# A nanobody against a Porphyromonas metallo-beta-lactamase domain protein

The starting design is a 124-residue nanobody that meets its target, a metallo-beta-lactamase domain-containing protein from Porphyromonas, with all three CDR loops.

Target: MDSTYIHRPSFAAHRLIIGETSFSYPLLWLDTTSGCWELSSFSHESEAVVFLSGSLLLCPADLSPHLPADTQSVTLSEMQSRLHLLQTVPVHLYHFPTVSSLAHLLR

Starting nanobody: QVQLVESGGGLVQAGDSLTLSCAASGRTYSIFTSGWFRQHPGKEREFVASISRLSGRTYYADSVKGRFTISRDDVKNMVYLQMNSLKPEDTAVYYCAAWRGLIYSDRAEEYNYWGQGTQVTVSS

The predicted pose of the binder on its target:
């Protein structure tokens, strides 16, 4: 009975922001074993991927989301390291469709 | 809980250098921004410098840019403030501060944890 395991926690977007750093065209998914977000480059659509125009932001769950004024672009491996370090605490994933929009909590 | 303890303050001459240290203990894994504030006699605390644990980016008040350097040692849970070319107007109590935020803030009210302060006195 695997119908409940249809995986919707895969998100792609133009940008992932963590703190004051960014990574272009992220693919994020929630690893159900660890309960942690994982990151790769978005290369093509699949049936489980939702592409969201704009920015994804990860931040500690108890803080309000805030887009920084600018970001420093980093490599995939650098952002993966920051993602894993950030997840020593509970996090929320937000979507900002535009820089001026309200944050939409995804998870 | 996080406890912060500053050290390295003292009396120095104008033009001297001094290094302040801040040791963090407790639940330090939840701290992503560390900084230094200072309080001149009879005034409010003012921002000096901050550093991001995730990116290593640093920020400085205009009055200290080029003279002060903030750094961190994540393994030892230490934050440092290297102060060069000290001036009498740098005389203040220096406070280590930390919070869980991921982005820069120069506002003292954003910081959740504070040390007891260390006096720096720069004589002319």
């Amino acid at each position: 009975m695997d119908s409940t395991y249809i995986h919707r926690p895969s998100f792609a977007a133009h940008r992932l922001i963590i703190g004051e750093t960014s990574f272009s065209y992220p693919l994020l998914w929630l690893d159900t074993t660890s309960g942690c977000w994982e990151l790769s480059s978005f290369s093509h659509e699949s049936e489980a991927v939702v592409f969201l125009s704009g920015s994804l932001l990860l931040c500690p769950a108890d803080l309000s989301p805030h887009l920084p004024a600018d970001t420093q672009s980093v490599t995939l491996s650098e952002m993966q390291s920051r993602l894993h370090l950030l997840q020593t605490v509970p996090v929320h994933l937000y979507h900002f469709p535009t820089v001026s929009s309200l944050a939409h909590l995804l998870r | 809980q996080v406890q912060l303890v500053e050290s390295g303050g003292g009396l120095v001459q104008a033009g001297d250098s001094l290094t302040l240290s801040c040791a963090a203990s407790g639940r330090t894994y939840s701290i992503f921004t560390s900084g230094w504030f200072r309080q001149h006699p009879g005034k409010e605390r003012e921002f000096v410098a901050s550093i991001s644990r995730l990116s290593g980016r640093t920020y400085y008040a205009d009055s200290v840019k080029g003279r002060f350097t903030i750094s961190r040692d994540d393994v030892k849970n230490m934050v440092y403030l290297q102060m060069n070319s000290l001036k009498p107007e740098d005389t203040a109590v220096y406070y280590c501060a930390a919070w869980r935020g991921l982005i820069y803030s120069d506002r003292a009210e954003e910081y959740n944890y504070w040390g007891q302060g260390t006096q720096v006195t720069v004589s002319s």

Numbering is sequential along each chain, with no antibody scheme. CDR1 and CDR2 lie against a target helix carrying R82, L85, L86 and T88, and against nearby V89. CDR3 reaches the target's G19, E20 and the stretch from C59 to P68.

Every structure and outcome here is a computer prediction, and no binding was measured. Each trial is compared with the parent, the best design so far.

## CDR2 and CDR1 around the helix

Trial 1 is S55→Y in CDR2, where the serine only grazes target T21 and R82. The edit is predicted to impair binding severely. The variant cannot be placed reliably on the target, perhaps because the site has no room for an aromatic ring.

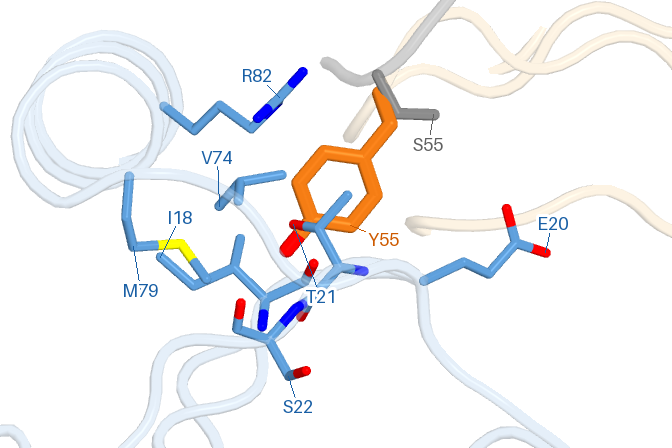
S55→Y laid onto the parent's pose near target E20, T21 and R82, with the old side chain gray, the new one orange and target residues blue. Here and below, any dashes link polar atoms that lie close in one sampled model; the text follows the consensus of the predictions, so the two can differ.

Trial 2, S55→T + R57→Q, changes the same serine and an arginine that forms a salt bridge with target D70. The pair is predicted to impair binding, and the pose becomes uncertain. Glutamine lacks the charge for that bridge and threonine adds a branch near the backbone, so either could be responsible.

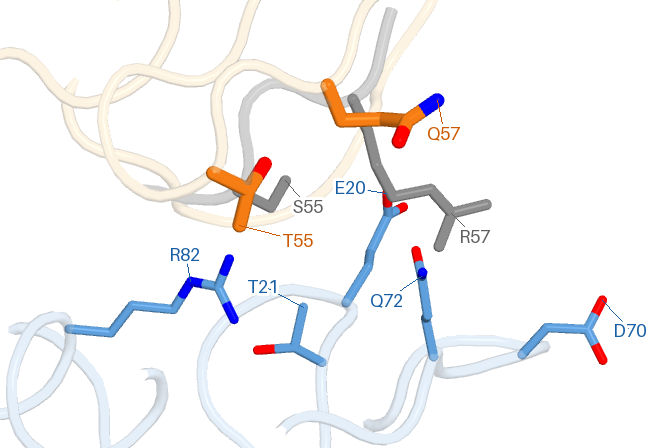
S55→T + R57→Q with target E20, T21, D70, Q72 and R82.

Trial 3 makes Y29→R in CDR1. The tyrosine rests against target V89 and has a backbone hydrogen bond to T88. This is predicted to improve binding, so R29 is carried forward. The arginine only brushes those residues, which leaves the gain unexplained by contacts.

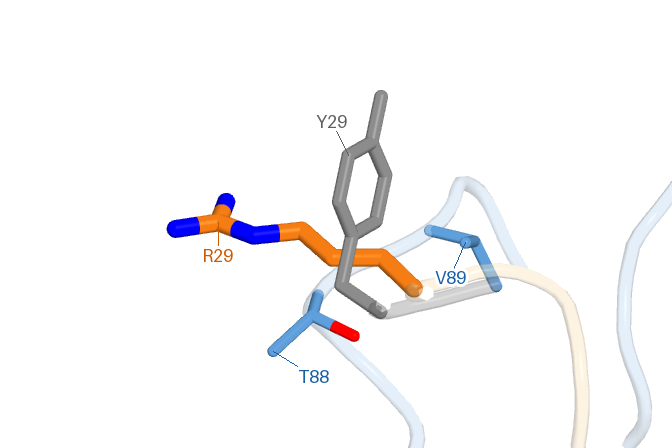
Y29→R beside target T88 and V89.

Trial 4 tries R53→Y, replacing a CDR2 arginine that leans on target L85. The swap is predicted to impair binding sharply, and no dependable pose emerges. Arginine's flexible stem may fit along the leucine in a way a rigid ring cannot.

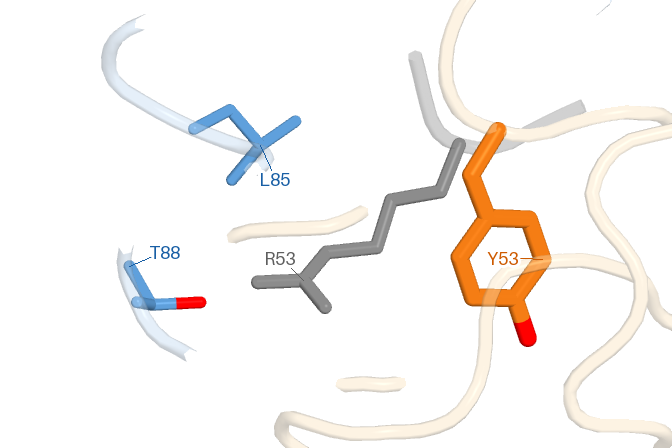
R53→Y beside target L85 and T88.

## CDR3 and the nonpolar patch

Trial 5 combines Y104→S + E110→K in CDR3. Y104 hydrogen-bonds to target E20 through its backbone, while E110 has no lasting contact. Predicted binding is essentially unchanged, and the parent stays. S104 touches E20 only lightly and K110 stays clear, suggesting that the tyrosine ring contributes little.

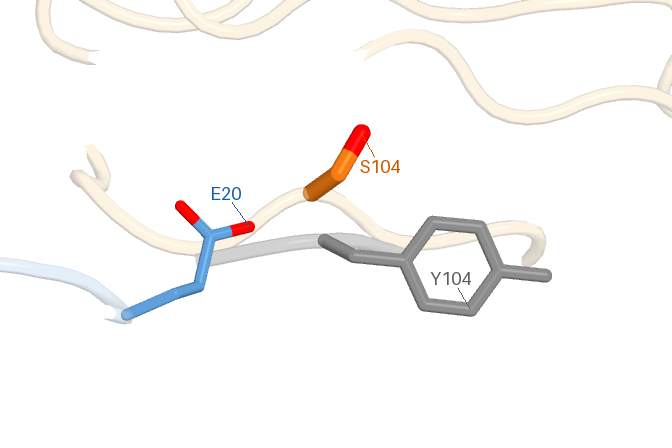
Y104→S next to target E20.

Trial 6 is F32→L + Y59→R. In CDR1, F32 sits against target P60, L86 and V89, and in CDR2, Y59 hydrogen-bonds to target E20. Together the edits are predicted to impair binding heavily, leaving no trustworthy pose. Leucine may cover less of this nonpolar patch, or arginine may suit E20 poorly despite its opposite charge; the trial cannot separate the two.

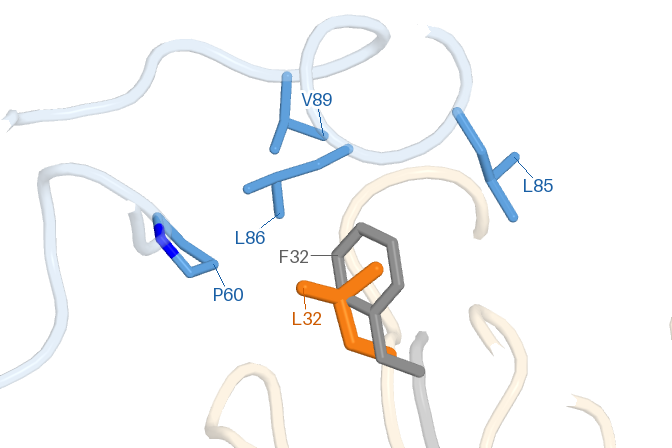
F32→L among target P60, L85, L86 and V89.

Trial 7 takes E110→K alone, at a position with no regular target contact. It is predicted to leave binding about the same and is not kept. The lysine also stays off the target, so the charge here seems to matter little.

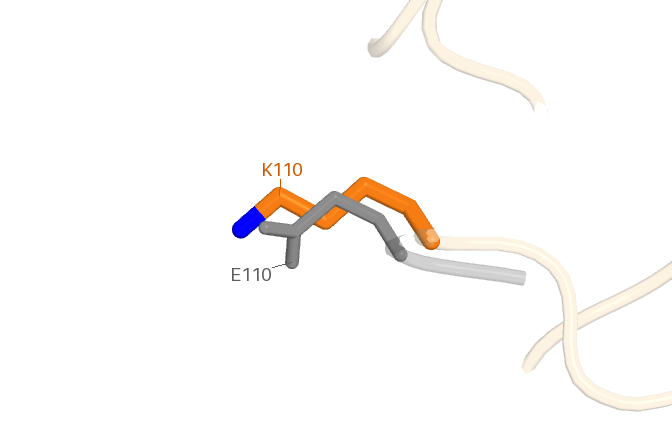
E110→K, with no target residue close enough to draw.

In trial 8, L54→V shortens a CDR2 leucine that lies against target L85 and L86 and has a backbone hydrogen bond to R82. The edit is predicted to impair binding, and the placement becomes unreliable. Valine is also hydrophobic, but it branches closer to the backbone and may not reach the helix's leucines.

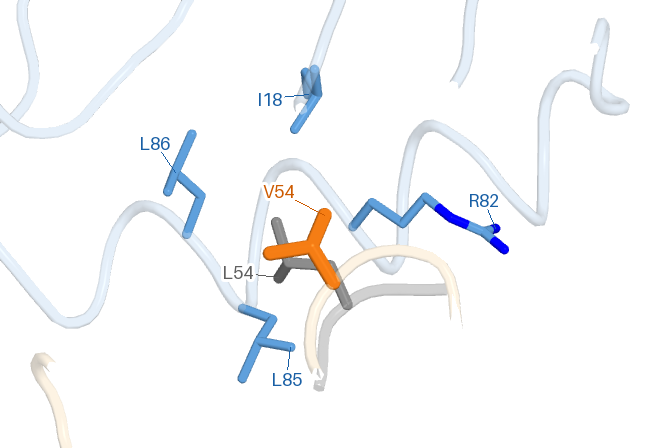
L54→V with target I18, R82, L85 and L86.

Trial 9, W99→S, removes a bulky CDR3 side chain that makes no consistent contact with the target. It is predicted to improve binding and joins R29 in the parent. Serine makes no such contact either, so the effect is presumably indirect, perhaps through the shape of the loop.

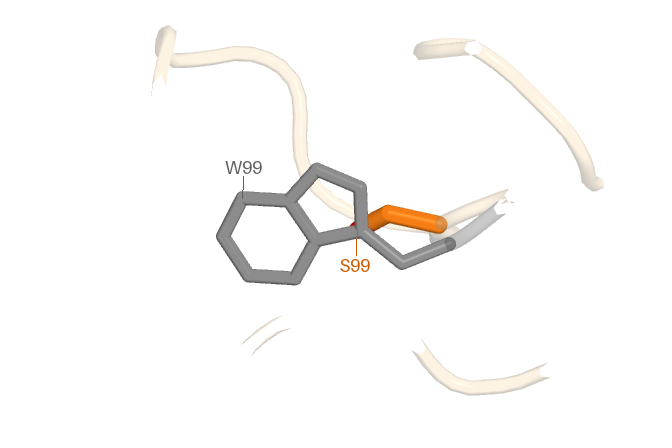
W99→S, with no target residue near enough to show.

Trial 10 puts F32→R where the ring meets target P60, L86 and V89. The change is predicted to impair binding greatly, with no credible pose. A charged group is costly to bury among nonpolar side chains, and losing the ring probably adds to the damage.

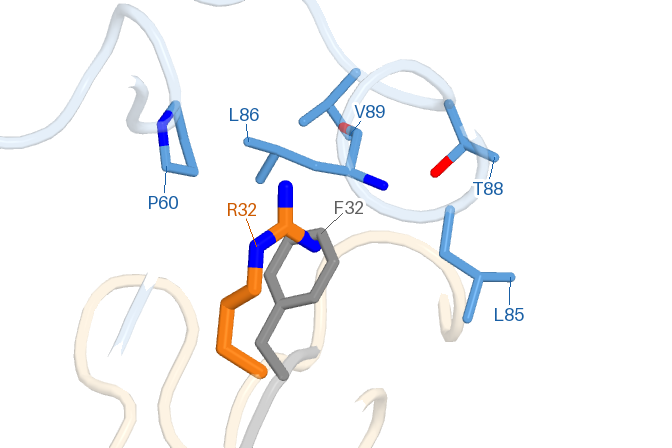
F32→R laid onto the parent's pose among target P60, L85, L86, T88 and V89.

Trial 11 pairs S55→R + L102→I. S55 skims target E20, T21 and R82, while CDR3's L102 nestles against G19, C59, P60 and L86. This combination is predicted to impair binding severely, and the variant has no settled position. Arginine might crowd the site or repel target R82, and isoleucine's different branching might spoil a close fit, but neither edit is tested alone.

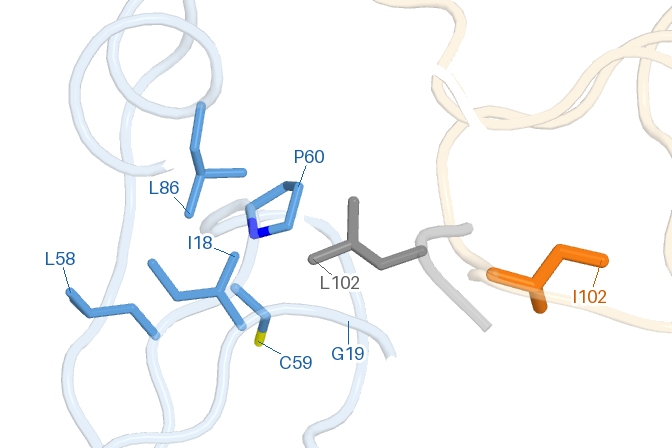
L102→I laid onto the parent's pose among target I18, G19, L58, C59, P60 and L86.

Trial 12 is F32→A, which trims the side chain facing target P60, L86 and V89 to a methyl group. It is predicted to impair binding strongly, again without a reliable pose. Since alanine adds neither charge nor bulk, the likely cause is loss of the ring's packing.

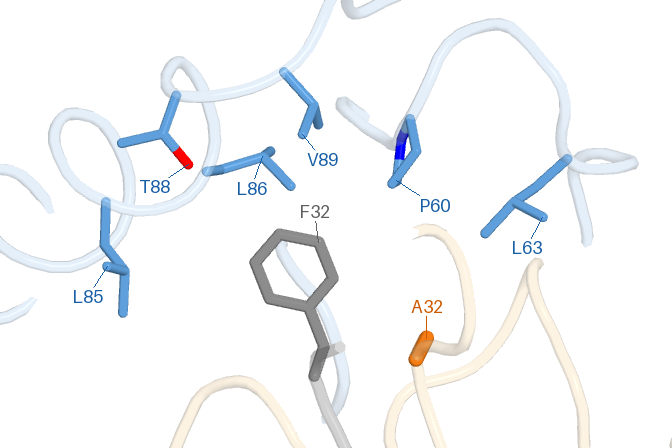
F32→A with target P60, L63, L85, L86, T88 and V89.

## The helix edge and the loops around E20 and D62

Trial 13 repeats R53→Y on the parent that now carries S99, where R53 only lightly touches target L85 and T88. The edit is predicted to impair binding, though less drastically than in trial 4. Tyrosine holds no stable contact. Such light contacts hardly explain the loss, so R53 may also help shape CDR2.

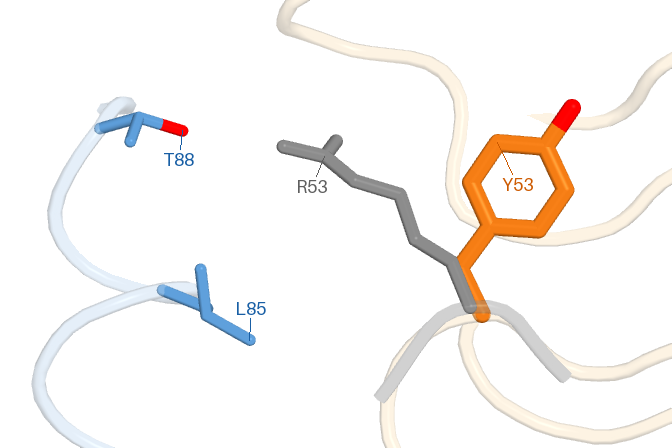
R53→Y near target L85 and T88.

Trial 14 changes two CDR3 neighbors with R100→K + G101→R. R100 forms a salt bridge with target D62, and G101 just reaches L63. The pair is predicted to impair binding by a wide margin, and the pose is unresolved. Lysine keeps the charge but lacks arginine's forked hydrogen-bonding head, and replacing glycine may crowd or strain the loop. Either could explain the result.

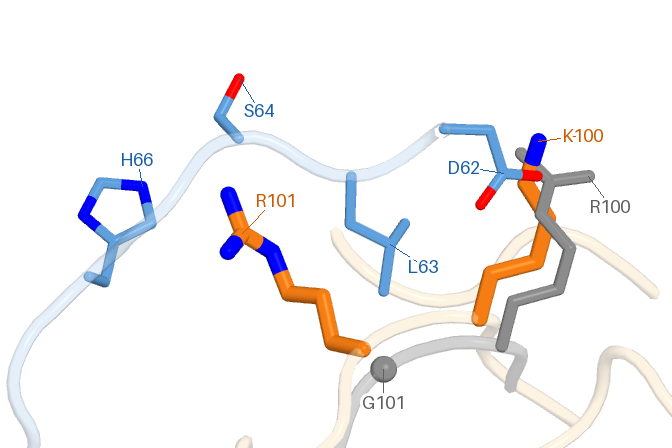
R100→K + G101→R with target D62, L63, S64 and H66.

Trial 15, F32→M + R53→P, replaces both the ring against target P60, L86 and V89 and the arginine grazing L85 and T88. These edits are predicted to impair binding severely. Neither new residue keeps a contact, and the interface rearranges. Binder I31 meets L85, binder S52 hydrogen-bonds to E20, binder L54 trades L85 for I18, and binder L102 loses C59. Methionine may be a poor substitute for a flat ring, and proline may distort CDR2.

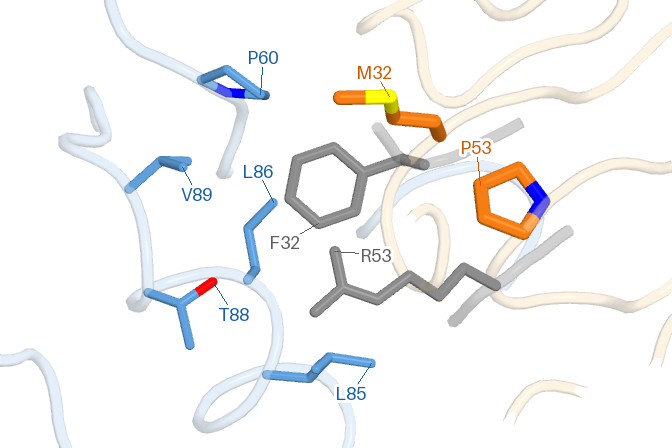
F32→M + R53→P with target P60, L85, L86, T88 and V89.

Trial 16 is T33→I + Y104→S. T33 in CDR1 has no persistent target contact, and Y104 has its backbone hydrogen bond to target E20. The pair is predicted to improve binding and becomes the parent. S104 keeps the backbone bond and also bonds to E20 through its side chain, while binder R29 settles against T88. I33 stays off the target. A hydroxyl suits a carboxylate, but Y104→S brought no gain in trial 5, so neither edit can take the credit alone.

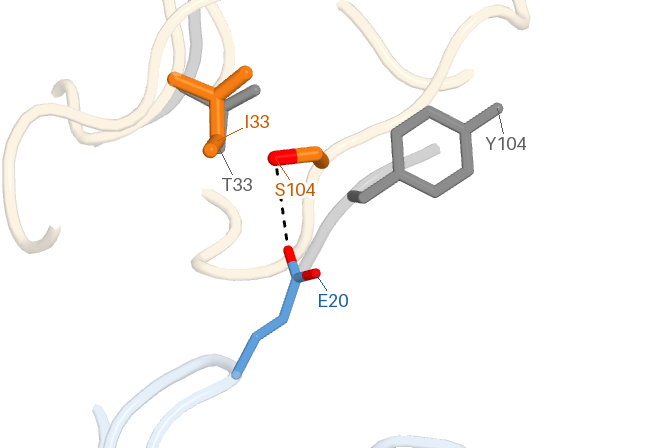
T33→I + Y104→S, with target E20.

## The interface as a whole

The best design carries Y29→R + T33→I + W99→S + Y104→S. It is predicted to bind far better than the starting nanobody, with moderate confidence in the modelled interface.

Final nanobody: QVQLVESGGGLVQAGDSLTLSCAASGRTRSIFISGWFRQHPGKEREFVASISRLSGRTYYADSVKGRFTISRDDVKNMVYLQMNSLKPEDTAVYYCAASRGLISSDRAEEYNYWGQGTQVTVSS

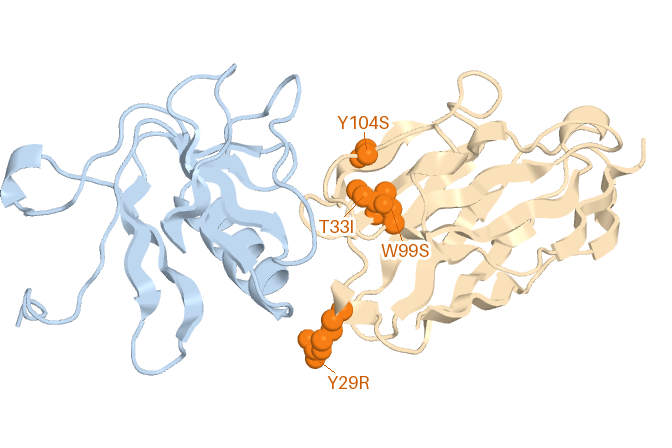
The whole final complex, with the target pale blue, the binder pale orange and side chains that differ from the start as orange spheres.

The predictions favor a hydrophobic center, with binder F32 against target L86 and V89, L54 against L85 and L86, and L102 against G19, C59, P60 and L86. Keep the aromatic ring at 32 and leucine at 54. Leucine is also the safer choice at 102, though its only replacement came in a pair. Binder I103 extends the packing to target E20 and P68.

Around that center, the models favor polar partners for the target's acids: binder Y59 and S104 for E20, and R100 for D62. Along the helix they prefer arginine to tyrosine at binder positions 29 and 53, against T88 and L85 respectively.

Avoid a ring at binder position 55, and be wary of enlarging G101 or assuming that a similar side chain will fit equally well. The predicted gains come from the rim and from outside the contact surface, including a small serine at 99, with the hydrophobic center left intact.